The target is a gamma-glutamylcyclotransferase family protein from Nautiliaceae.

Target sequence: MTVFVYGSLKQNKKLHDFLKNAEFLGKAVTCKKYPLILSPSGWYPYLLNIPNTGFNIKGEVYKINYNLLKKLDRLEEVPFYYKRKRICVKINSKSISAWVYFYAGNKKFLVKDLIEEF

Starting minibinder sequence: QSVLDEIEEPDEKRMAAAMVAILEEQGITDPEFTEADFEYDEDDPNTSYLSIYLDFEGEPYLIMGQATGNRLDAELTSRAGIQSFTVELN

Folding the sequences together gives this model.
């Protein structure tokens, strides 16, 4: 199974150690546009499950096993704070399906506050 | 109409039925199923995964299952914590 990460789990970010033993498959972008915004503190981003708004989000793809998926679900407080869903992402022009963690709540945003990459 | 009623894949159907039975044993009857995500393991053709999101009495739940052959291992996540189950499919 495969995960797309766009925030604190990315290389050189605060939580990357959770993926230190996972196989890095490459840098990727989402096939559809999504709104990505910073938390009020700026310490982590929210990805909103509102397709066709914002940018094709830049991130990273890792191969993971089921045990690591369960650990990531606990880290992301699924299903309460985040929900994961499989989406289309592109690595080197190749489309694959990967798990991504969407913010589970509703969040208002201004278009000027949308970012492409954290 | 439930997102589970739209399932056409036989392997997904039998996993979903077993996972719904687990929910019923826990007193979660007739919930609102909001999402179901099924995939085969890319390395083991006998292993598959199903995640089902549901709302019951105003609370969100996730039940996730791993099937290997006729063995299902499931986890139910709620605000009360995580419960694990092992059942035989069919």
């Amino acid at each position: 199974m495969t995960v797309f990460v766009y925030g604190s789990l990315k290389q050189n970010k605060k939580l990357h150690d959770f993926l230190k033993n996972a196989e890095f498959l490459g840098k990727a972008v989402t096939c559809k546009k999504y709104p990505l915004i910073l938390s009020p503190s700026g310490w982590y981003p929210y990805l909103l499950n509102i397709p066709n708004t914002g940018f094709n989000i830049k991130g990273e793809v890792y191969k993971i096993n089921y045990n690591l998926l369960k650990k990531l679900d606990r880290l992301e407080e699924v299903p309460f704070y985040y929900k994961r869903k499989r989406i289309c992402v592109k690595i080197n022009s190749k489309s694959i399906s990967a798990w991504v963690y969407f913010y589970a709540g509703n969040k208002k945003f201004l278009v000027k506050d949308l970012i492409e990459e954290f | 109409q439930s997102v589970l009623d739209e399932i056409e894949e036989p392997d997904e159907k039998r996993m979903a039925a077993a996972m719904v039975a687990i929910l019923e044993e826990q007193g979660i009857t007739d919930p609102e199923f909001t999402e179901a995500d099924f995939e085969y393991d890319e390395d083991d053709p006998n292993t598959s995964y199903l995640s089902i999101y549901l709302d019951f009495e105003g609370e969100p739940y996730l039940i996730m299952g791993q099937a290997t052959g006729n063995r299902l291992d499931a986890e139910l996540t709620s605000r009360a914590g995580i419960q694990s189950f092992t059942v035989e499919l069919n």

All structures and binding effects described here are computed, not measured.

The first variant makes the binder replacements E42G, Y61F and E75S. Loop residue E42 and strand residue E75 form salt bridges with target K63 and K70, respectively, while Y61 grazes target P79. Predicted affinity falls relative to the starting design. Both bridges disappear, as does the hydrogen bond from binder E39 to target W99, suggesting that the target's lysines favor acidic partners.

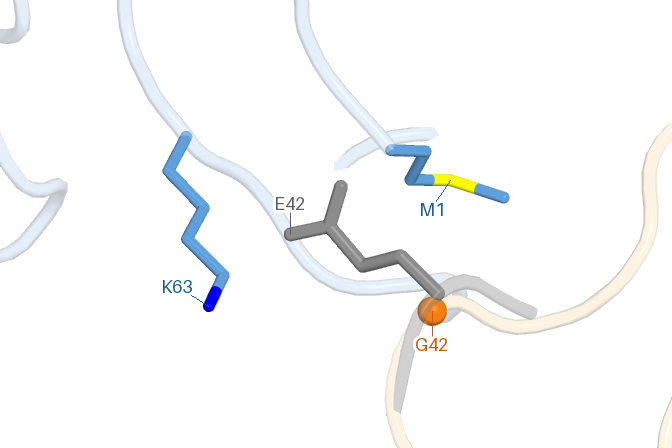
E42G near target M1 and K63, with the old side chain in gray, the new one in orange and target residues in blue. Only one of the repeated predictions is pictured each time, with dashes for its possible hydrogen bonds; some don't hold up in repeat predictions, and the text doesn't count them.

Again from the starting design, F38S, L62F and R79M change a backbone hydrogen-bond partner of target R86 and residues resting on target P79 and F80, respectively. The combination is predicted to be harmless but no better, and is not kept. F62 additionally reaches target V78, but the backbone bond is lost and binder T77 leaves target F80, so gains and losses may cancel.

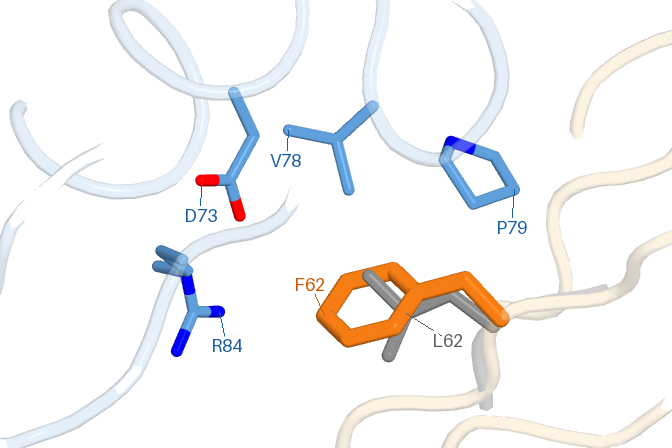
L62F with target D73, V78, P79 and R84.

M64T shortens a third-strand side chain that lies against target Y66 and K70. It is predicted to strengthen binding, and this variant becomes the running best. T64 hydrogen-bonds to target Y66; a compact polar group probably suits this site better than flexible methionine.

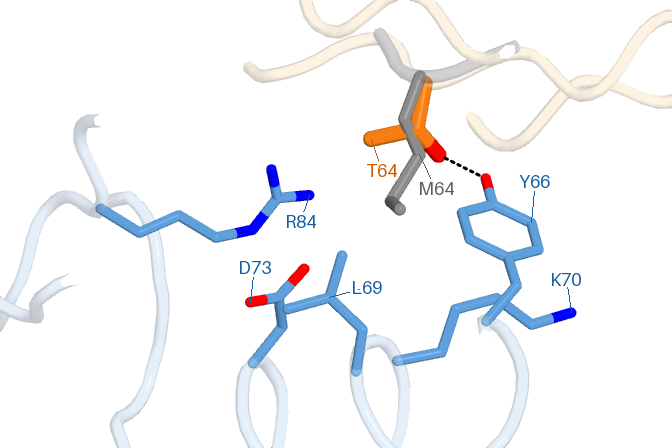
M64T with target Y66, L69, K70, D73 and R84.

On the same strand, Y61M replaces a ring that only brushes target P79. Predicted affinity is essentially unchanged, and Y61 stays. Methionine makes equally little contact, consistent with a peripheral position.

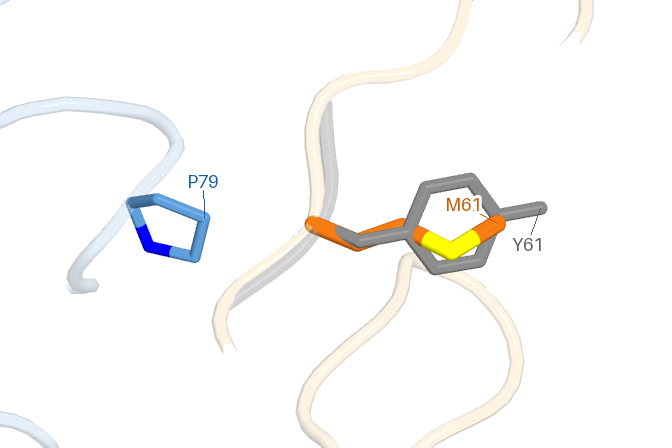
Y61M beside target P79.

The next variant combines F38S, S51T and I52V. In the running best, F38 only grazes target R86; on the second strand, S51 hydrogen-bonds to target R84 and I52 has no lasting contact. The predicted effect is positive, and all three replacements join T64 in the running best. T51 keeps the hydrogen bond and adds packing against target R84 and W99, plausibly through its extra methyl group. Target R86 gains a backbone hydrogen bond from S38 and a salt bridge from binder D37, although no single replacement can be credited.

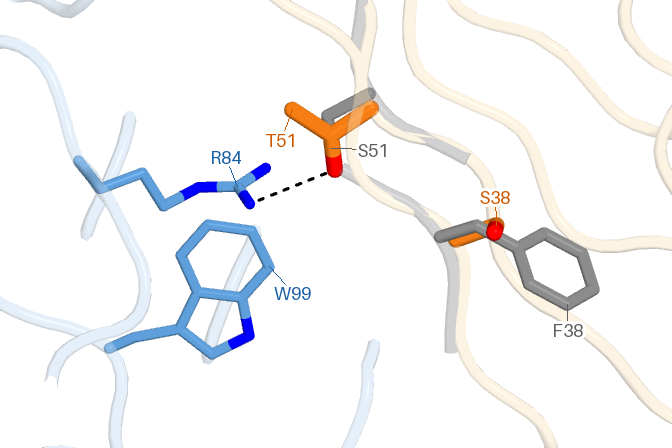
S51T and F38S with target R84 and W99.

E42R, Y49E and R79K alter, in turn, a salt bridge to target K63, a second-strand ring lying on target M1 and Y66, and a loop contact with target F80. Predicted affinity falls sharply. R42 loses the bridge, E49 no longer reaches target M1, and binder D37 loses its bridge to target R86, while K79 keeps its contact. Charge reversal near a lysine and the loss of aromatic surface are both likely costs.

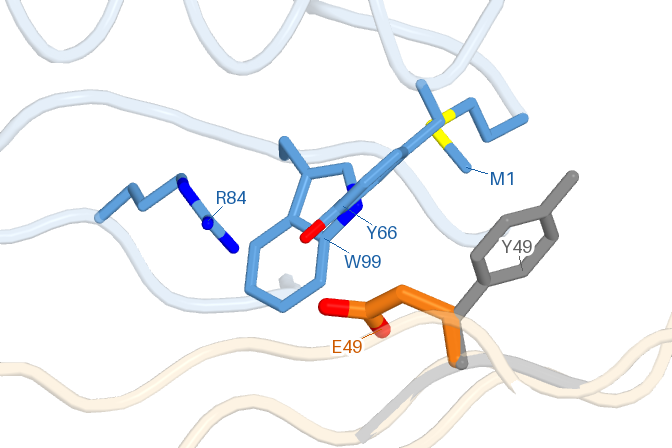
Y49E with target M1, Y66, R84 and W99.

Another variant carries L62H, E75Y and R79Y. At this stage L62 covers target V78 and P79, E75 pairs with target K70 and R74, and R79 leans on target F80. The set is predicted to destabilize the complex severely. The binder cannot be placed reliably, so there are no new contacts to explain the result, though removing a nonpolar contact and an acidic partner together may contribute.

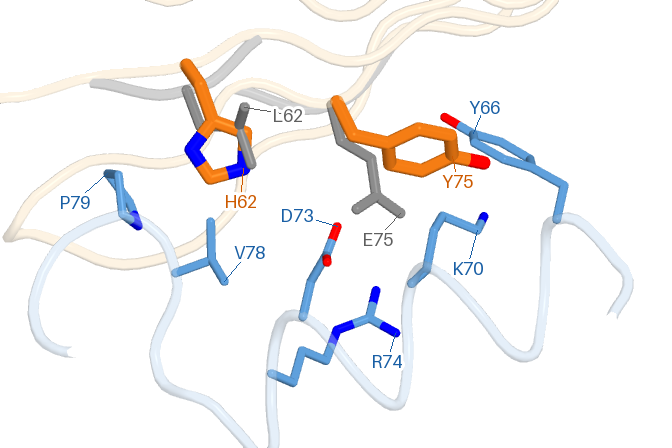
L62H and E75Y laid onto the earlier design's pose, with target Y66, K70, D73, R74, V78 and P79.

T51E, E75D and S78A change the threonine against target R84 and W99, the glutamate bridging target K70 and R74, and a serine skimming target F80. Together they are predicted to be very harmful. E51 forms a salt bridge with target R84, but the shorter D75 reaches only target K70, and binder T64 loses its hydrogen bond. The new charge pair apparently cannot make up for the disturbed fit.

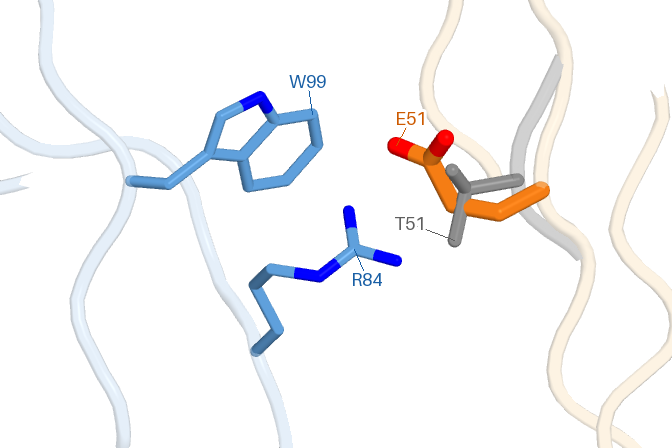
T51E with target R84 and W99.

D37Q, S78F and I82S come next. First-strand D37 bridges to target R86 and contacts target W99, S78 lies at the edge of target F80, and fifth-strand I82 rests on target R74. The predicted effect is strongly negative. Q37 offers a hydrogen bond in place of the bridge, S82 loses contact, and F78 gains little despite its size. The missing charge and lost packing may both matter.

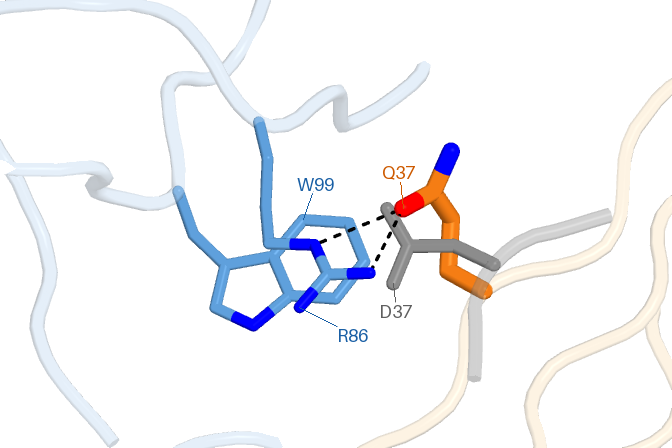
D37Q with target R86 and W99.

E39I, Y53Q and I82Q all lie on strands. E39 touches target M1, bridges to target R86 and hydrogen-bonds to target W99. Y53 lies across target V78, P79 and K83 and bonds to the backbone of target R84, while I82 contacts target R74. This variant is predicted to weaken binding greatly. I39 loses both polar interactions, Q53 keeps the backbone bond without the packing, and Q82 scarcely reaches its partner. New contacts with target Y66 seem insufficient to compensate.

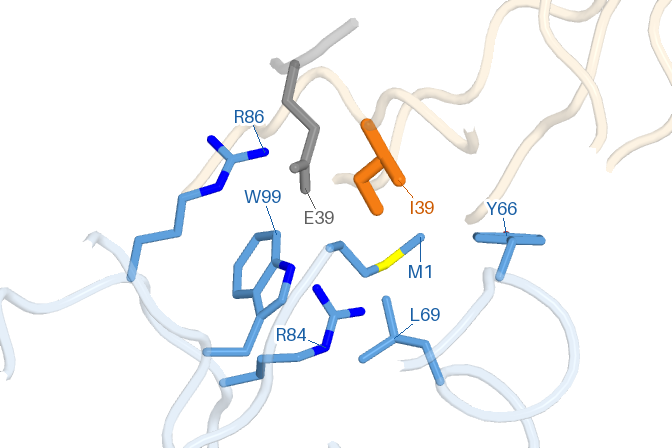
E39I with target M1, Y66, L69, R84, R86 and W99.

T51S, Q66R and T77F affect the contacts with target R84 and W99, target Y66, and target P79 and F80, respectively. They are predicted to destabilize the complex. S51 retains only its hydrogen bond, R66 stays on target Y66, and F77 shifts to target D73. The result fits a role for the T51 methyl group, but placing a bulky ring against an acid could also be responsible.

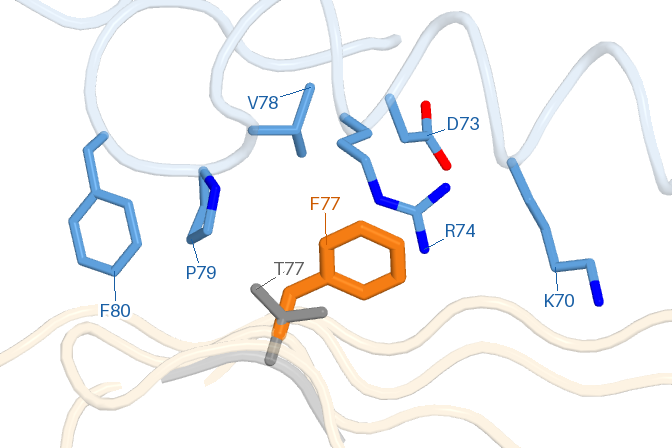
T77F with target K70, D73, R74, V78, P79 and F80.

P60I replaces a third-strand proline that sits against target F80. The predicted effect is neutral, and P60 is retained. Isoleucine touches both target P79 and F80, suggesting that either nonpolar residue suffices.

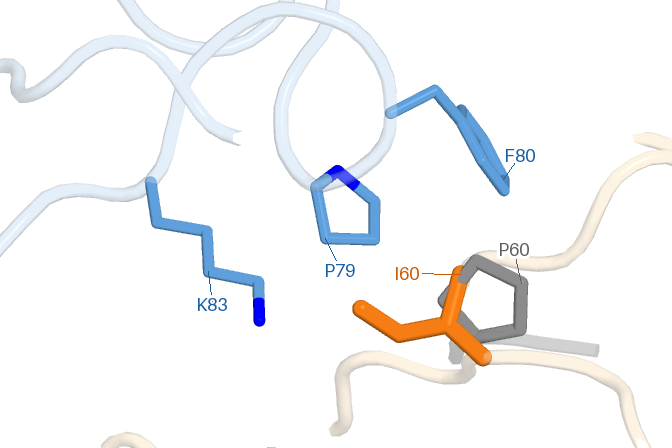
P60I with target P79, F80 and K83.

Y53W, S78W and R79N change the tyrosine spanning target V78, P79 and K83, along with a marginal and a firmer contact to target F80. A large fall in predicted affinity follows. W53 keeps the packing but loses the backbone bond to target R84, W78 hardly engages, and N79 stays on target F80. Binder P60, L62 and E75 each lose a contact, so the bulky rings may displace their neighbors.

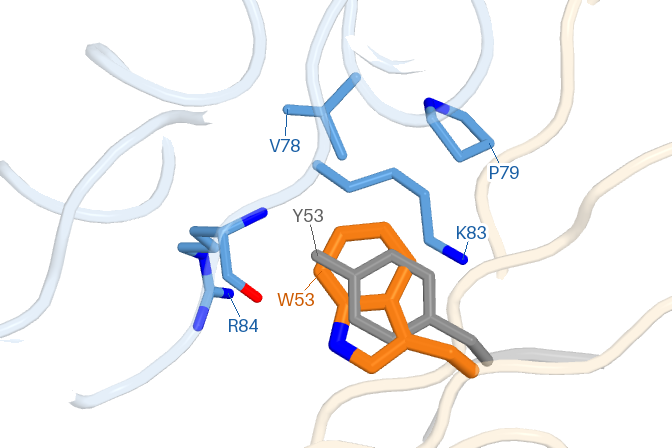
Y53W with target V78, P79, K83 and R84.

I7F and E8T in a loop, with L50M on the second strand, replace residues that have no persistent target contact. Predicted affinity rises, and all three are carried into the running best. The new residues also stay clear of the target, so contacts do not explain the gain; an effect on the binder's own fold is possible.

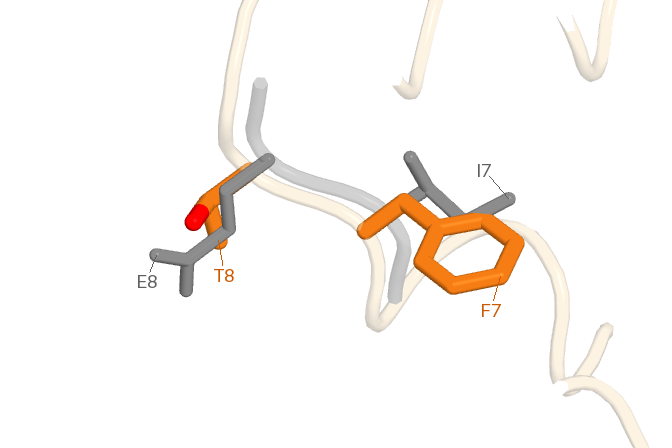
I7F and E8T, with no target residue near enough to draw.

D43A, Y53F and L62K alter a loop salt bridge to target K63, the tyrosine bonded to the backbone of target R84, and the leucine on target P79. The variant is predicted to be harmful. The bridge and the tyrosine's hydrogen bond vanish, as does a backbone bond from binder G65 to target Y66. K62 pairs with target D73 but sits close to target R84, where repulsion may offset that gain.

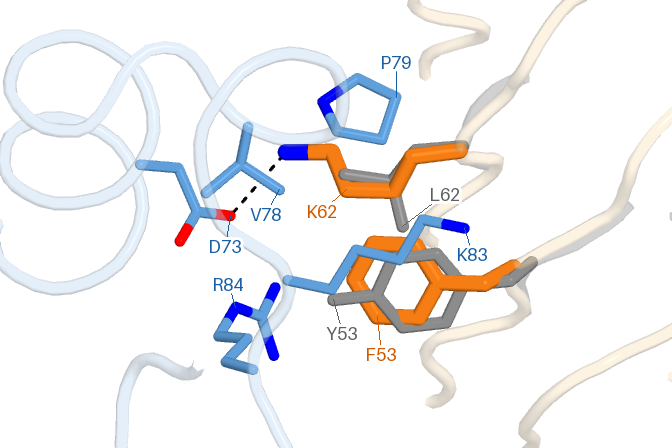
Y53F and L62K with target D73, V78, P79, K83 and R84.

Y53F alone removes just the hydroxyl that bonds to the backbone of target R84. It is predicted to be harmless, with no gain, so Y53 stays. F53 lies against target V78, P79, K83 and R84. The ring therefore seems more important than the hydroxyl, and the preceding loss probably involves D43A, L62K or both.

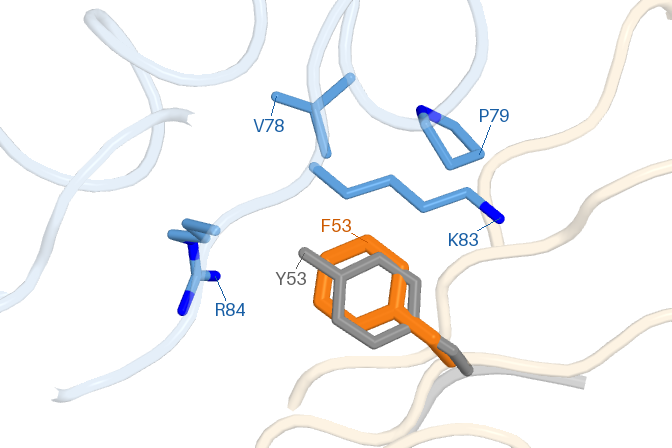
Y53F with target V78, P79, K83 and R84.

E39D, Y49W and G65Y change the acid engaging target R86 and W99, the ring on target M1 and Y66, and the glycine whose backbone bonds to target Y66. Predicted affinity falls steeply. D39 and W49 keep most of their contacts, but Y65 loses the backbone bond, binder D37 loses its salt bridge, and binder T77 leaves target F80. Crowding around target Y66 is plausible, although the shorter acid may contribute.

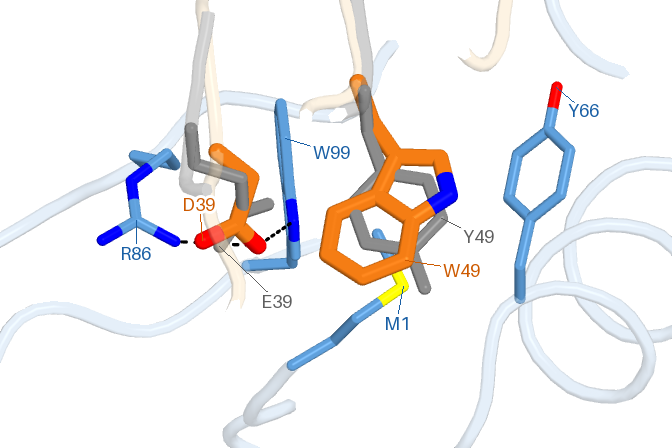
E39D and Y49W with target M1, Y66, R86 and W99.

The best design overall carries I7F, E8T, F38S, L50M, S51T, I52V and M64T. Its interface is modelled with confidence, and it is predicted to bind far better than the starting design.

Final sequence: QSVLDEFTEPDEKRMAAAMVAILEEQGITDPEFTEADSEYDEDDPNTSYMTVYLDFEGEPYLITGQATGNRLDAELTSRAGIQSFTVELN

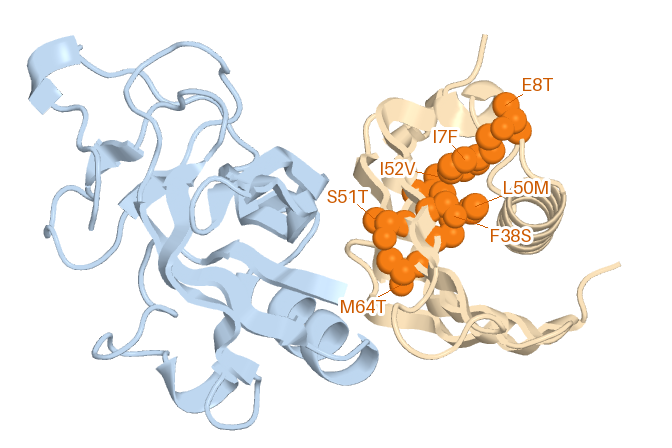
The whole final complex, with the target in pale blue, the binder in pale orange and side chains that differ from the start as orange spheres.

For this target, the predictions favor a binder sheet that combines acidic residues with closely fitted packing. Binder E35 pairs with target K85, D37 and E39 with target R86, E42 and D43 with target K63, and E75 with target K70. Threonine is favored at binder position 64, where it bonds to target Y66, and probably at 51, against target R84 and W99. The target's V78–F80 loop is best met by tyrosine or phenylalanine at binder position 53 and nonpolar residues at 60 and 62, with binder T77 and R79 alongside. Binder Y49 and G65 engage target Y66, and I82 covers target R74.

The predictions disfavor removing, shortening or reversing the acids, placing polar residues at binder positions 62 or 82, trading the rings at 49 or 53 for polar side chains, and adding bulky rings at 65, 77 or 78 or tryptophan at 49 or 53. These cautions come from combined replacements, so the cost of each one alone remains uncertain.